# Designing an antibody Fv against UPF0235 protein FV233_02995

Target, UPF0235 protein FV233_02995 from Alphaproteobacteria: MRLTVRLTPRGGRDAVDGWIRDADGAPCLKVRVAAPPVDGAANTALERLIAGSLRIAAGAVQIVAGHQGRMKRLEITGVDDEALAKVFGVPG

Starting Fv, numbered sequentially along each chain: VH: QVKLVESGGGVVQPGRSLRLSCEASGFTISDSYMHWVRQAPGKGLEWVAVIEGKYGVAYYADSVKGRFTISRDNSKNTVFMQMDSLRAEDTAVYYCHREGGYDPGGEDYWGQGTLVTVSS VL: DIQMTQSPSTLSASVGDRVTITCRASQFVYDDLAWYQQKPGKAPKLLIYKASNLASGVPSRFSGSGSETHFTLTISSLQPDDVATYYCQEYDSYTVTFGQGTKVEIK

Here is the predicted structure of the unmutated complex.
Amino acid sequence: MRLTVRLTPRGGRDAVDGWIRDADGAPCLKVRVAAPPVDGAANTALERLIAGSLRIAAGAVQIVAGHQGRMKRLEITGVDDEALAKVFGVPG
Amino acid sequence: QVKLVESGGGVVQPGRSLRLSCEASGFTISDSYMHWVRQAPGKGLEWVAVIEGKYGVAYYADSVKGRFTISRDNSKNTVFMQMDSLRAEDTAVYYCHREGGYDPGGEDYWGQGTLVTVSS
Amino acid sequence: DIQMTQSPSTLSASVGDRVTITCRASQFVYDDLAWYQQKPGKAPKLLIYKASNLASGVPSRFSGSGSETHFTLTISSLQPDDVATYYCQEYDSYTVTFGQGTKVEIK
């Protein structure tokens, strides 16, 4: 399944902040990572945080678009919408 | 006990350089985002720069970009700011700031500041 | 660059009054908004983070609200200890922007 994430830099420990809507009204999950965007550190921290939150293998979470930006699209293997909603809730 | 101590402020002429230091104790800067924030006399707060302690990645306000360089030495638990090509508008108290209160249990810490005066 | 605009610049109120300070961002900053208090001759102190969360040790008479571009700091009952300048601050990016400040006085 696909998940849109807004990567939120610094300002605390790694956490899923919750659902937001971007300026166009599209839902995305706001995710905070402390690691800076260098040598893939932020992207790795994001993948590990999402996989850890869903209790799945880190390799099941893949960034498929937005590697250089803060808006990222993830492909998550072995998780459906119901499983995602149990962990992160639903977009308001 | 957390403490931040700034030093290196003084009076300099326009076009000259200064180097500020911020010595931290009670936490490890390698695990932190460390900031410089300045305040001109009688004016508001202005963010200047940040460095991420582990990788040394830095970001700057547009007003100082290309003139100021933030750095750190993790072995000394110290943050620096090299200030080149100083201008009168750089006159301010410079605070060292550890961001922290943006998450549960994180505490926000500030030094007492060091005064930089740039005048003819 | 994000611009942060506070209103009013100066506020004078009586002890016990409800005080409201507003902050507007030129771009979406979601809930990545902090409020700082600075008393004369002191370093700033964090009051509110993530728009509405009280920092540790901050009195419950302080509250924050808002999201996206419009934010409010409220003091439910102004005390003499609350005489200070208040700053909003966005931290939605790797850089940071403060508002210009609001000076709060007791009449």

All structures and binding effects described here were computed, and none was measured.

## Variant 1

With heavy-chain D103N + light-chain D92V + light-chain Y94N present, the binder's hold on the target was predicted to loosen greatly. In the starting design, D103 (CDR-H3) lay against target R13. In CDR-L3, D92 formed salt bridges with target R6 and R70, and Y94 rested on target P9 and P37. The variant could not be placed reliably. Removing acids from beside these arginines may have hurt, and the starting design remained the current lead.

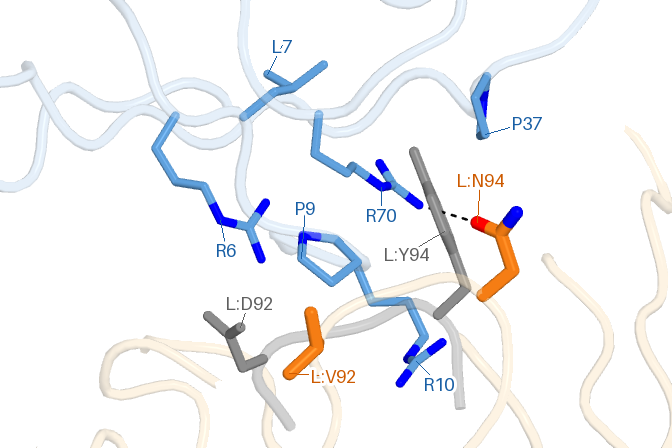
Light-chain Y94N and D92V near target R6, P9, R10 and R70, with old side chains gray, new ones orange and target residues blue. The close-ups each come from a single predicted structure, whose polar contacts are dashed; the text goes by what most predictions agree on, which may be fewer bonds.

## Variant 2

Our model suggested that heavy-chain Y55V + heavy-chain E99L + light-chain D31Q + light-chain D92Q severely hindered recognition of the target. E99, D31 and D92 had paired with target R10, K30 and R6/R70 respectively, while the Y55 ring in CDR-H2 had covered target P36, V38 and A41. Neutral side chains cannot form those salt bridges, and valine has little reach. No dependable pose emerged to show which loss mattered.

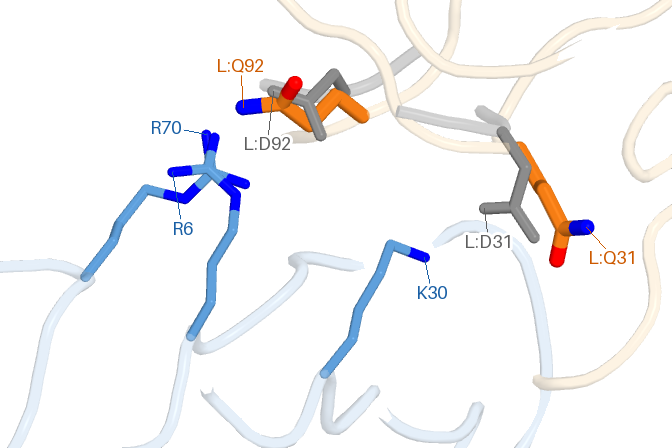
Light-chain D92Q and D31Q, laid onto the earlier pose, with target R6, K30 and R70.

## Variant 3

With heavy-chain S32G + Y33V + V50A + Y102H, predicted binding went up and the pose shifted. In CDR-H3, Y102 had rested on target G11, whereas H102 lay against target T8 and R32. In CDR-H1, V33 kept the contact with target R10 but lacked the tyrosine's hydrogen bond to the target A34 backbone. G32 and A50 made faint new contacts with target G12/R13 and R10 respectively.

Heavy-chain D31 gained a backbone hydrogen bond to target R13, and heavy-chain Y55 left target V38 and A41. Smaller side chains may together have let the target's R10 loop settle differently. This became the current lead.

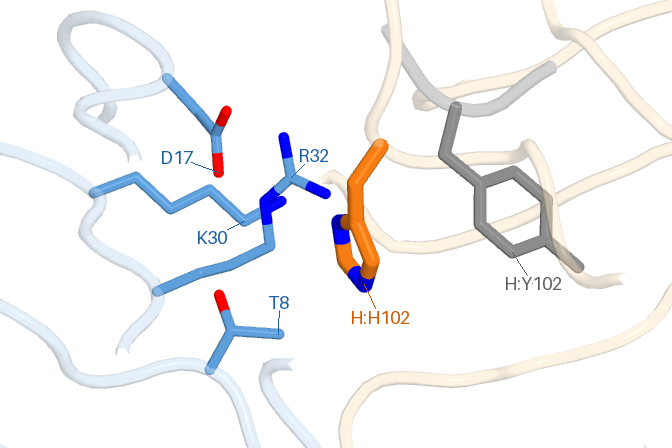
Heavy-chain Y102H with target T8, D17, K30 and R32, the old binder laid onto the new pose.

## Variant 4

Were light-chain Y91R adopted, the target was expected to be held more weakly. Y91 in CDR-L3 had made a backbone hydrogen bond to target R10, but arginine only grazed target P9 and R10. Heavy-chain H102 gained a hydrogen bond to target R32, while heavy-chain D103 lost its salt bridge to that residue. A positive charge probably sat poorly so close to R10, and Y91 was kept.

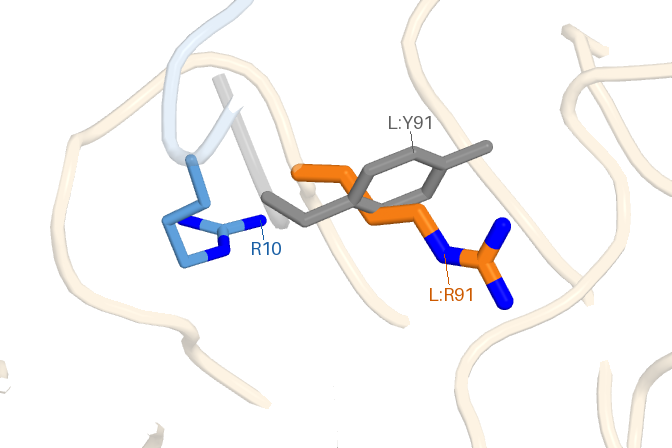
Light-chain Y91R beside target R10.

## Variant 5

Provided heavy-chain D31Q + heavy-chain H102E + light-chain K50S + light-chain T95Q were present, the modelled hold loosened sharply. The replacements removed the H102 ring from target T8 and R32, and the lysine that hydrogen-bonded to the target D17 backbone. D31 had bonded to target R13 through backbone, and T95 had only brushed target R10. Glutamate might seem a natural partner for R32, but this combination gave no trustworthy pose and was dropped.

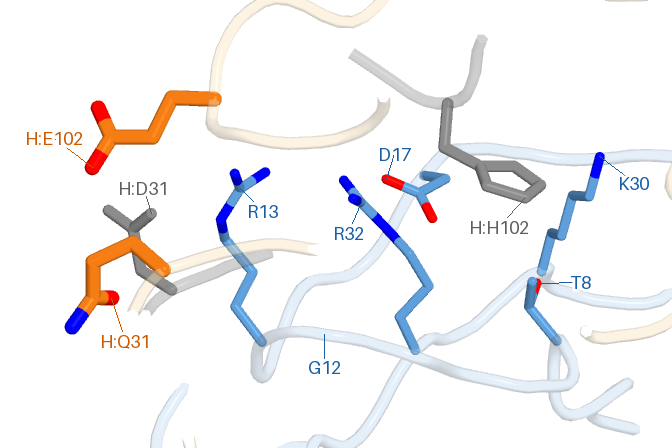
Heavy-chain H102E and D31Q, laid onto the earlier pose, with target T8, G12, R13, D17 and R32.

## Variant 6

Our model suggested that light-chain D31G enhanced recognition of the target. The aspartate in CDR-L1 had formed a salt bridge with target K30, whereas glycine merely brushed target I20. Neighbouring light-chain Y30 gave up contacts with target R6, I20 and R21 and gained a backbone hydrogen bond to K30. Glycine's flexibility may have let the loop fit this strand better, outweighing the lost charge pair. The variant became the current lead.

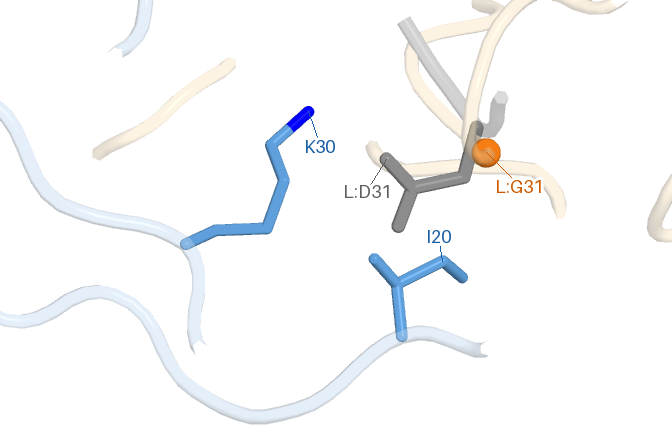
Light-chain D31G with target I20 and K30.

## Variant 7

With heavy-chain V33Y + heavy-chain H102Y + light-chain G31D, all returns to starting residues, predicted binding fell steeply. The pose shifted, and the old hydrogen bond from Y33 to target A34 and salt bridge from D31 to target K30 reappeared. However, Y102 only skimmed target G11 and G12, where histidine had engaged T8 and R32. Heavy-chain Y55 moved from target A34 and A35 back to V38 and A41. The newer seating appeared to be worth more than the recovered bonds, and the current lead stood.

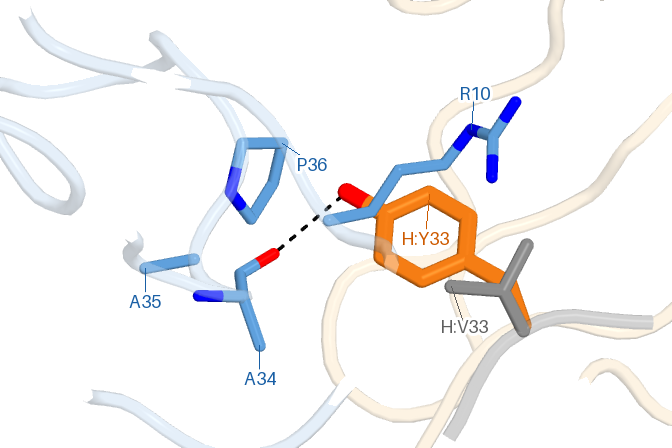
Heavy-chain V33Y with target R10, A34, A35 and P36, the old binder laid onto the new pose.

## Variant 8

Should heavy-chain H35Q + light-chain S93V + light-chain V96S be adopted, the target was expected to be held far more weakly. H35 in CDR-H1 had lain against target R10, while glutamine made no lasting contact. V93 kept its backbone bond to R10 and added contact with target R70, and position 96 stayed marginal. Light-chain Y91, D92 and K50 lost hydrogen bonds to target R10, R70 and D17 respectively. Disturbing the surroundings of R10 plausibly cost more than the new contacts returned.

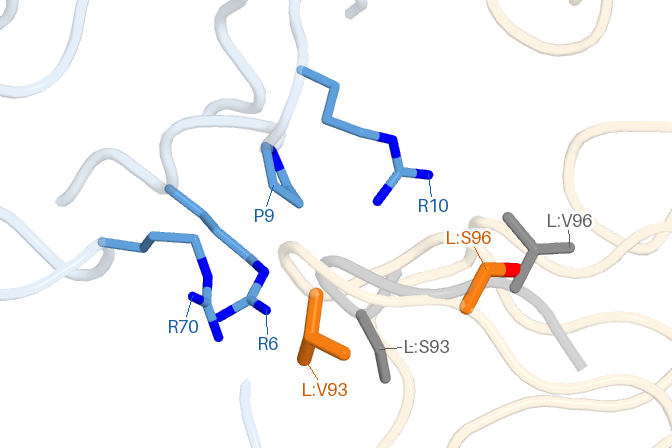
Light-chain S93V and V96S with target R6, P9, R10 and R70.

## Variant 9

With heavy-chain S30G + heavy-chain D31N + heavy-chain A50L + light-chain Y94F in place, the hold was predicted to slacken greatly. The heavy-chain residues had made only light contact, S30 and D31 around target G12 and A50 at target R10. Y94 had lain against target P9 and R70. Leucine may have crowded R10, but without a reliable pose this remained a guess.

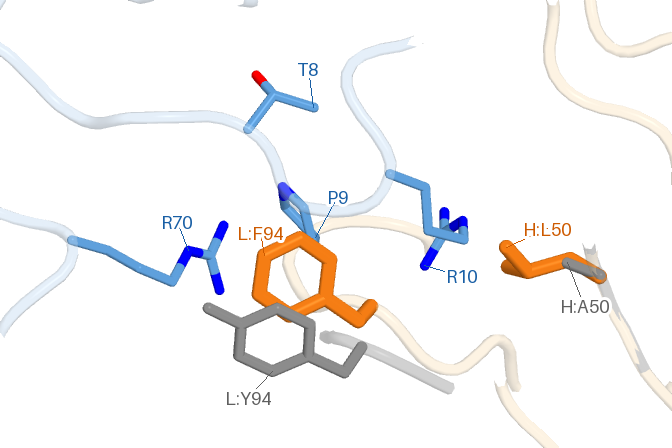
Light-chain Y94F and heavy-chain A50L, laid onto the earlier pose, with target T8, P9, R10 and R70.

## Variant 10

Our model suggested that heavy-chain Y59F + light-chain F28G + light-chain K50S + light-chain Y94F badly impaired recognition. F28 in CDR-L1 had covered target D22 and A23, which glycine has no side chain to do, and serine lacks the reach of K50 toward target D17. Y59, against target R10, and Y94, against target P9 and R70, each lost a hydroxyl. The complex was too uncertain to separate these effects.

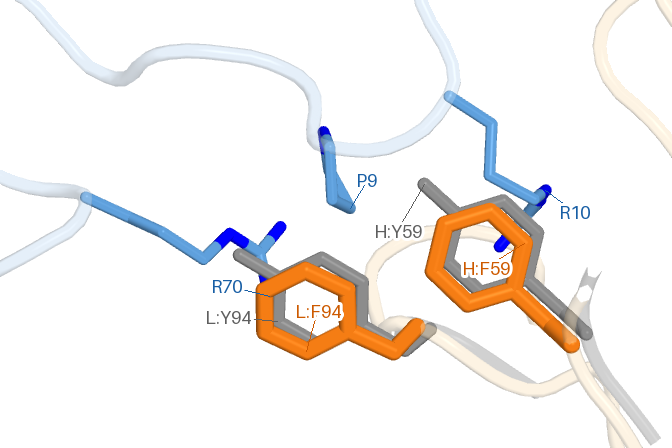
Light-chain Y94F and heavy-chain Y59F with target P9, R10 and R70.

## Variant 11

Predicted binding dropped heavily with heavy-chain G32S + light-chain Y91D + light-chain D92P, and no credible pose was found. G32 had sat lightly against target G12, Y91 had bonded through backbone to target R10, and D92 had bridged target R6 and R70. Proline removes that charge and restricts the backbone, so it may have distorted CDR-L3. An acid at neighbouring position 91 did not rescue the combination.

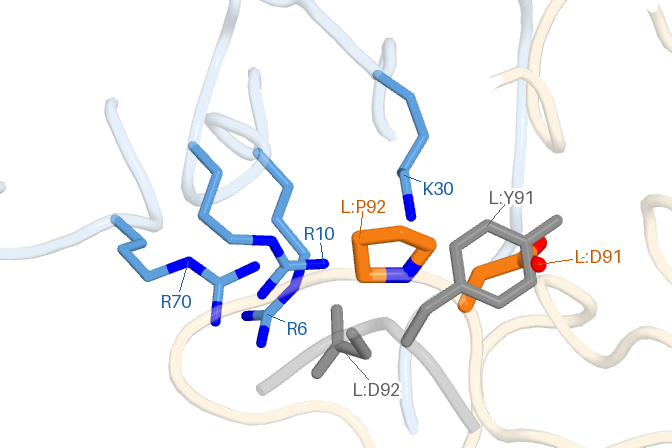
Light-chain D92P and Y91D, laid onto the earlier pose, with target R6, R10, K30 and R70.

## Variant 12

Were light-chain Y94E adopted, the target was expected to be held about equally tightly. Glutamate kept the contact with target P9 and the backbone hydrogen bond to R10, but not the contact with R70. Light-chain D92 gained a salt bridge to target K30, while heavy-chain E99 lost its own to R10. The ring therefore seemed dispensable, perhaps because position 94 worked mainly through its backbone. The current lead was unchanged.

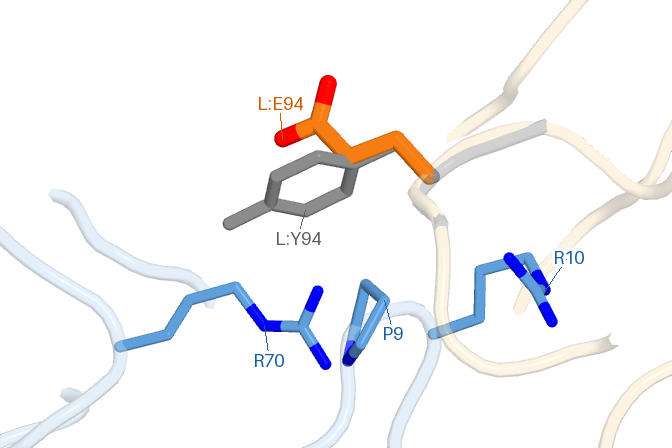
Light-chain Y94E with target P9, R10 and R70.

## Variant 13

Provided heavy-chain V33H + heavy-chain E52A + heavy-chain D103Y + light-chain Y94F were present, the computed hold loosened drastically. V33 had rested on target R10, E52 on G12, and Y94 on P9 and R70. D103 had formed salt bridges with target R13 and R32, which tyrosine cannot supply. That loss and the added bulk at position 33 were plausible causes, although the variant could not be positioned with confidence.

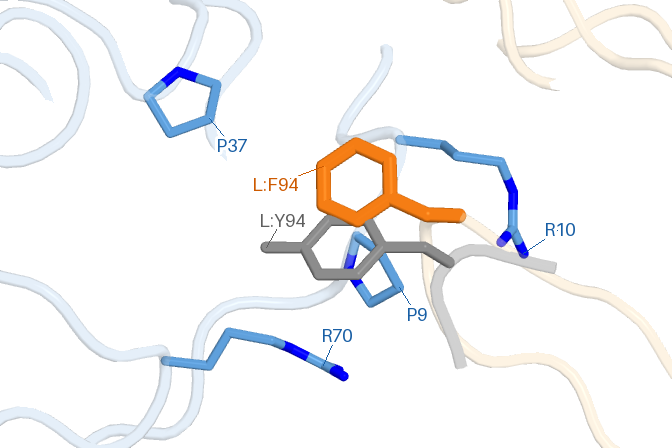
Light-chain Y94F, laid onto the earlier pose, with target P9, R10, P37 and R70.

## Variant 14

Our model suggested that heavy-chain S30I had no appreciable effect on recognition. Serine and isoleucine alike made only glancing contact with target G12. This CDR-H1 position apparently lay too far out for a larger hydrophobic side chain to help, and serine was retained.

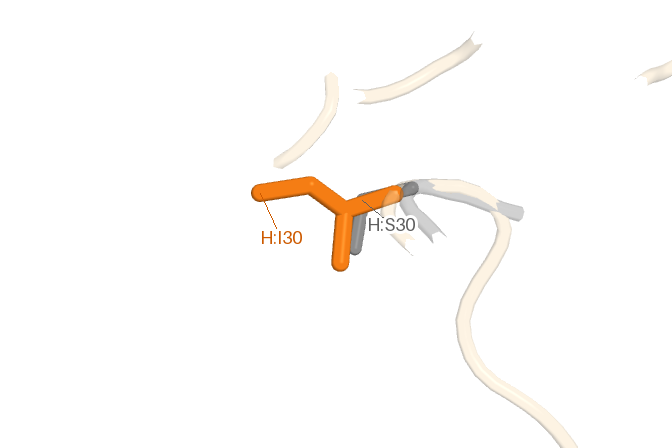
Heavy-chain S30I, with no target residue close enough to be drawn.

## Variant 15

With heavy-chain E52N + heavy-chain G101Y + light-chain Y94E, predicted binding rose. E52 in CDR-H2 had simply lain against target G12, whereas N52 hydrogen-bonded to the backbones of target G11 and A34. An amide can donate hydrogen bonds to backbone carbonyls, which a carboxylate cannot. Position 101 made no steady target contact before or after, and E94 kept the backbone bond to target R10.

Heavy-chain V57 gained contact with target P36, while heavy-chain V33 lost its contact with R10 and heavy-chain E99 its salt bridge. Since Y94E alone had been neutral, N52 was a likely contributor, though it was never tested singly. All three replacements entered the current lead.

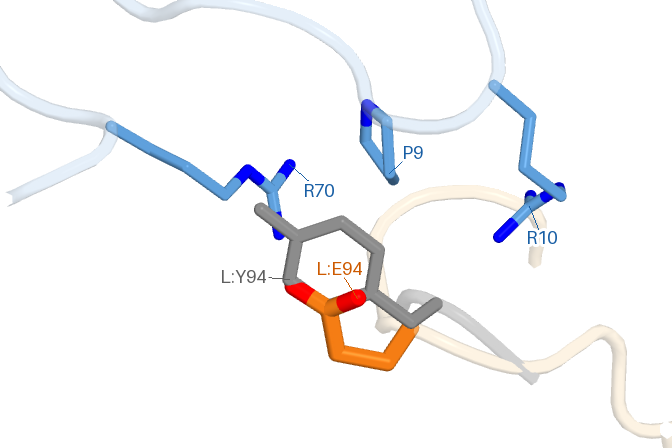
Light-chain Y94E beside target P9, R10 and R70.

## Variant 16

Should heavy-chain Y55L + heavy-chain Y59E + heavy-chain H102W + light-chain S93Q be adopted, the target was expected to be held less tightly. L55 kept target A34 and A35 but lost P36. E59 still lay against target R10, and W102 added target D17 to T8 and R32. Both position 93 and light-chain Y91 lost their backbone bonds to R10. The larger ring at 102 apparently did not offset these losses, and the variant was set aside.

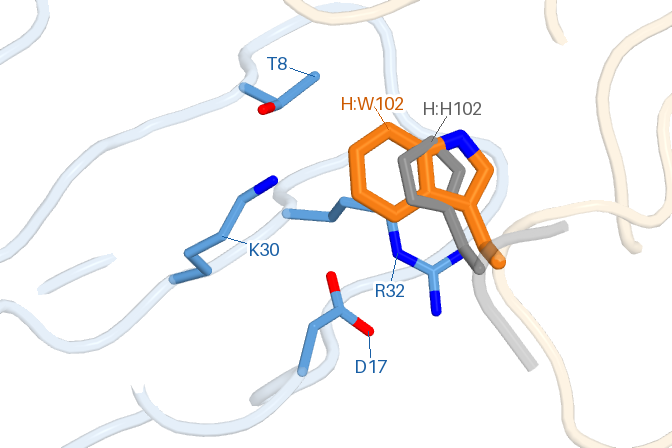
Heavy-chain H102W with target T8, D17, K30 and R32.

## Variant 17

With heavy-chain Y55H + heavy-chain Y59T + light-chain S93Y present, the hold was predicted to loosen greatly. H55 kept only target P36, losing A34 and A35, and T59 scarcely reached target R10. Y93 preserved the backbone bond to R10. Heavy-chain N52 exchanged its bonds to target G11 and A34 for one to the R10 backbone. The smaller CDR-H2 side chains may have unseated that loop, and the current lead was retained.

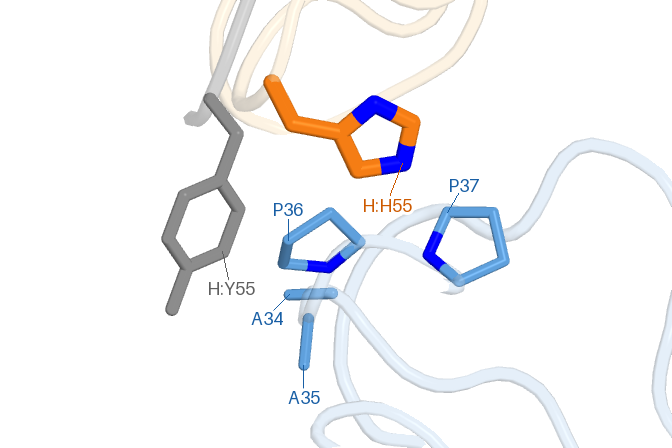
Heavy-chain Y55H with target A34, A35, P36 and P37.

## Final design and what the target wants

Variant 15 was the best overall, with a confidently modelled interface and far better predicted binding than the start. It carried heavy-chain S32G + Y33V + V50A + E52N + G101Y + Y102H and light-chain D31G + Y94E.

Final sequence: VH: QVKLVESGGGVVQPGRSLRLSCEASGFTISDGVMHWVRQAPGKGLEWVAAINGKYGVAYYADSVKGRFTISRDNSKNTVFMQMDSLRAEDTAVYYCHREGYHDPGGEDYWGQGTLVTVSS VL: DIQMTQSPSTLSASVGDRVTITCRASQFVYGDLAWYQQKPGKAPKLLIYKASNLASGVPSRFSGSGSETHFTLTISSLQPDDVATYYCQEYDSETVTFGQGTKVEIK

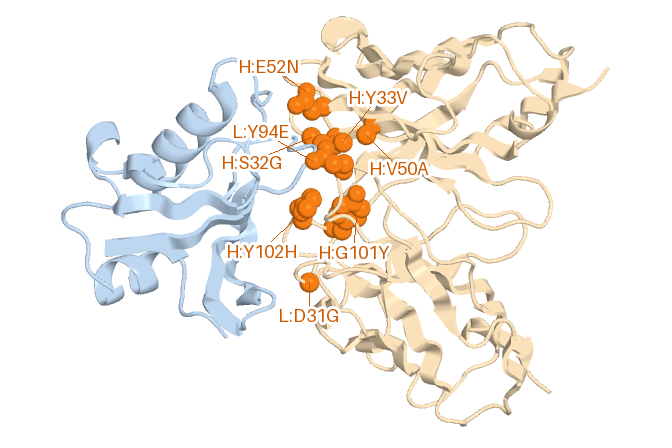
The whole final complex, with the target pale blue, the binder pale orange and side chains that differ from the start as orange spheres.

The predictions favored a binder built around target R10, with backbone hydrogen bonds from light-chain Y91, S93 and E94 and the heavy-chain Y59 ring alongside. The target's other basic residues suited acids: light-chain D92 for R6, K30 and R70, light-chain D32 for K30, and heavy-chain D103 for R13 and R32. Rings suited heavy-chain Y55 on target A34–P36, heavy-chain H102 on T8 and R32, and light-chain F28 and Y30 around D22. The preferred designs also had small residues at heavy-chain 32, 33 and 50, an amide at heavy-chain 52 and glycine at light-chain 31.

The predictions argued against arginine at light-chain 91. They also disfavored variants that removed light-chain D92 or heavy-chain D103, or shrank heavy-chain Y55, though those replacements were tested only in combinations. Not every salt bridge needed keeping, since those from light-chain D31 and heavy-chain E99 disappeared as predicted binding improved.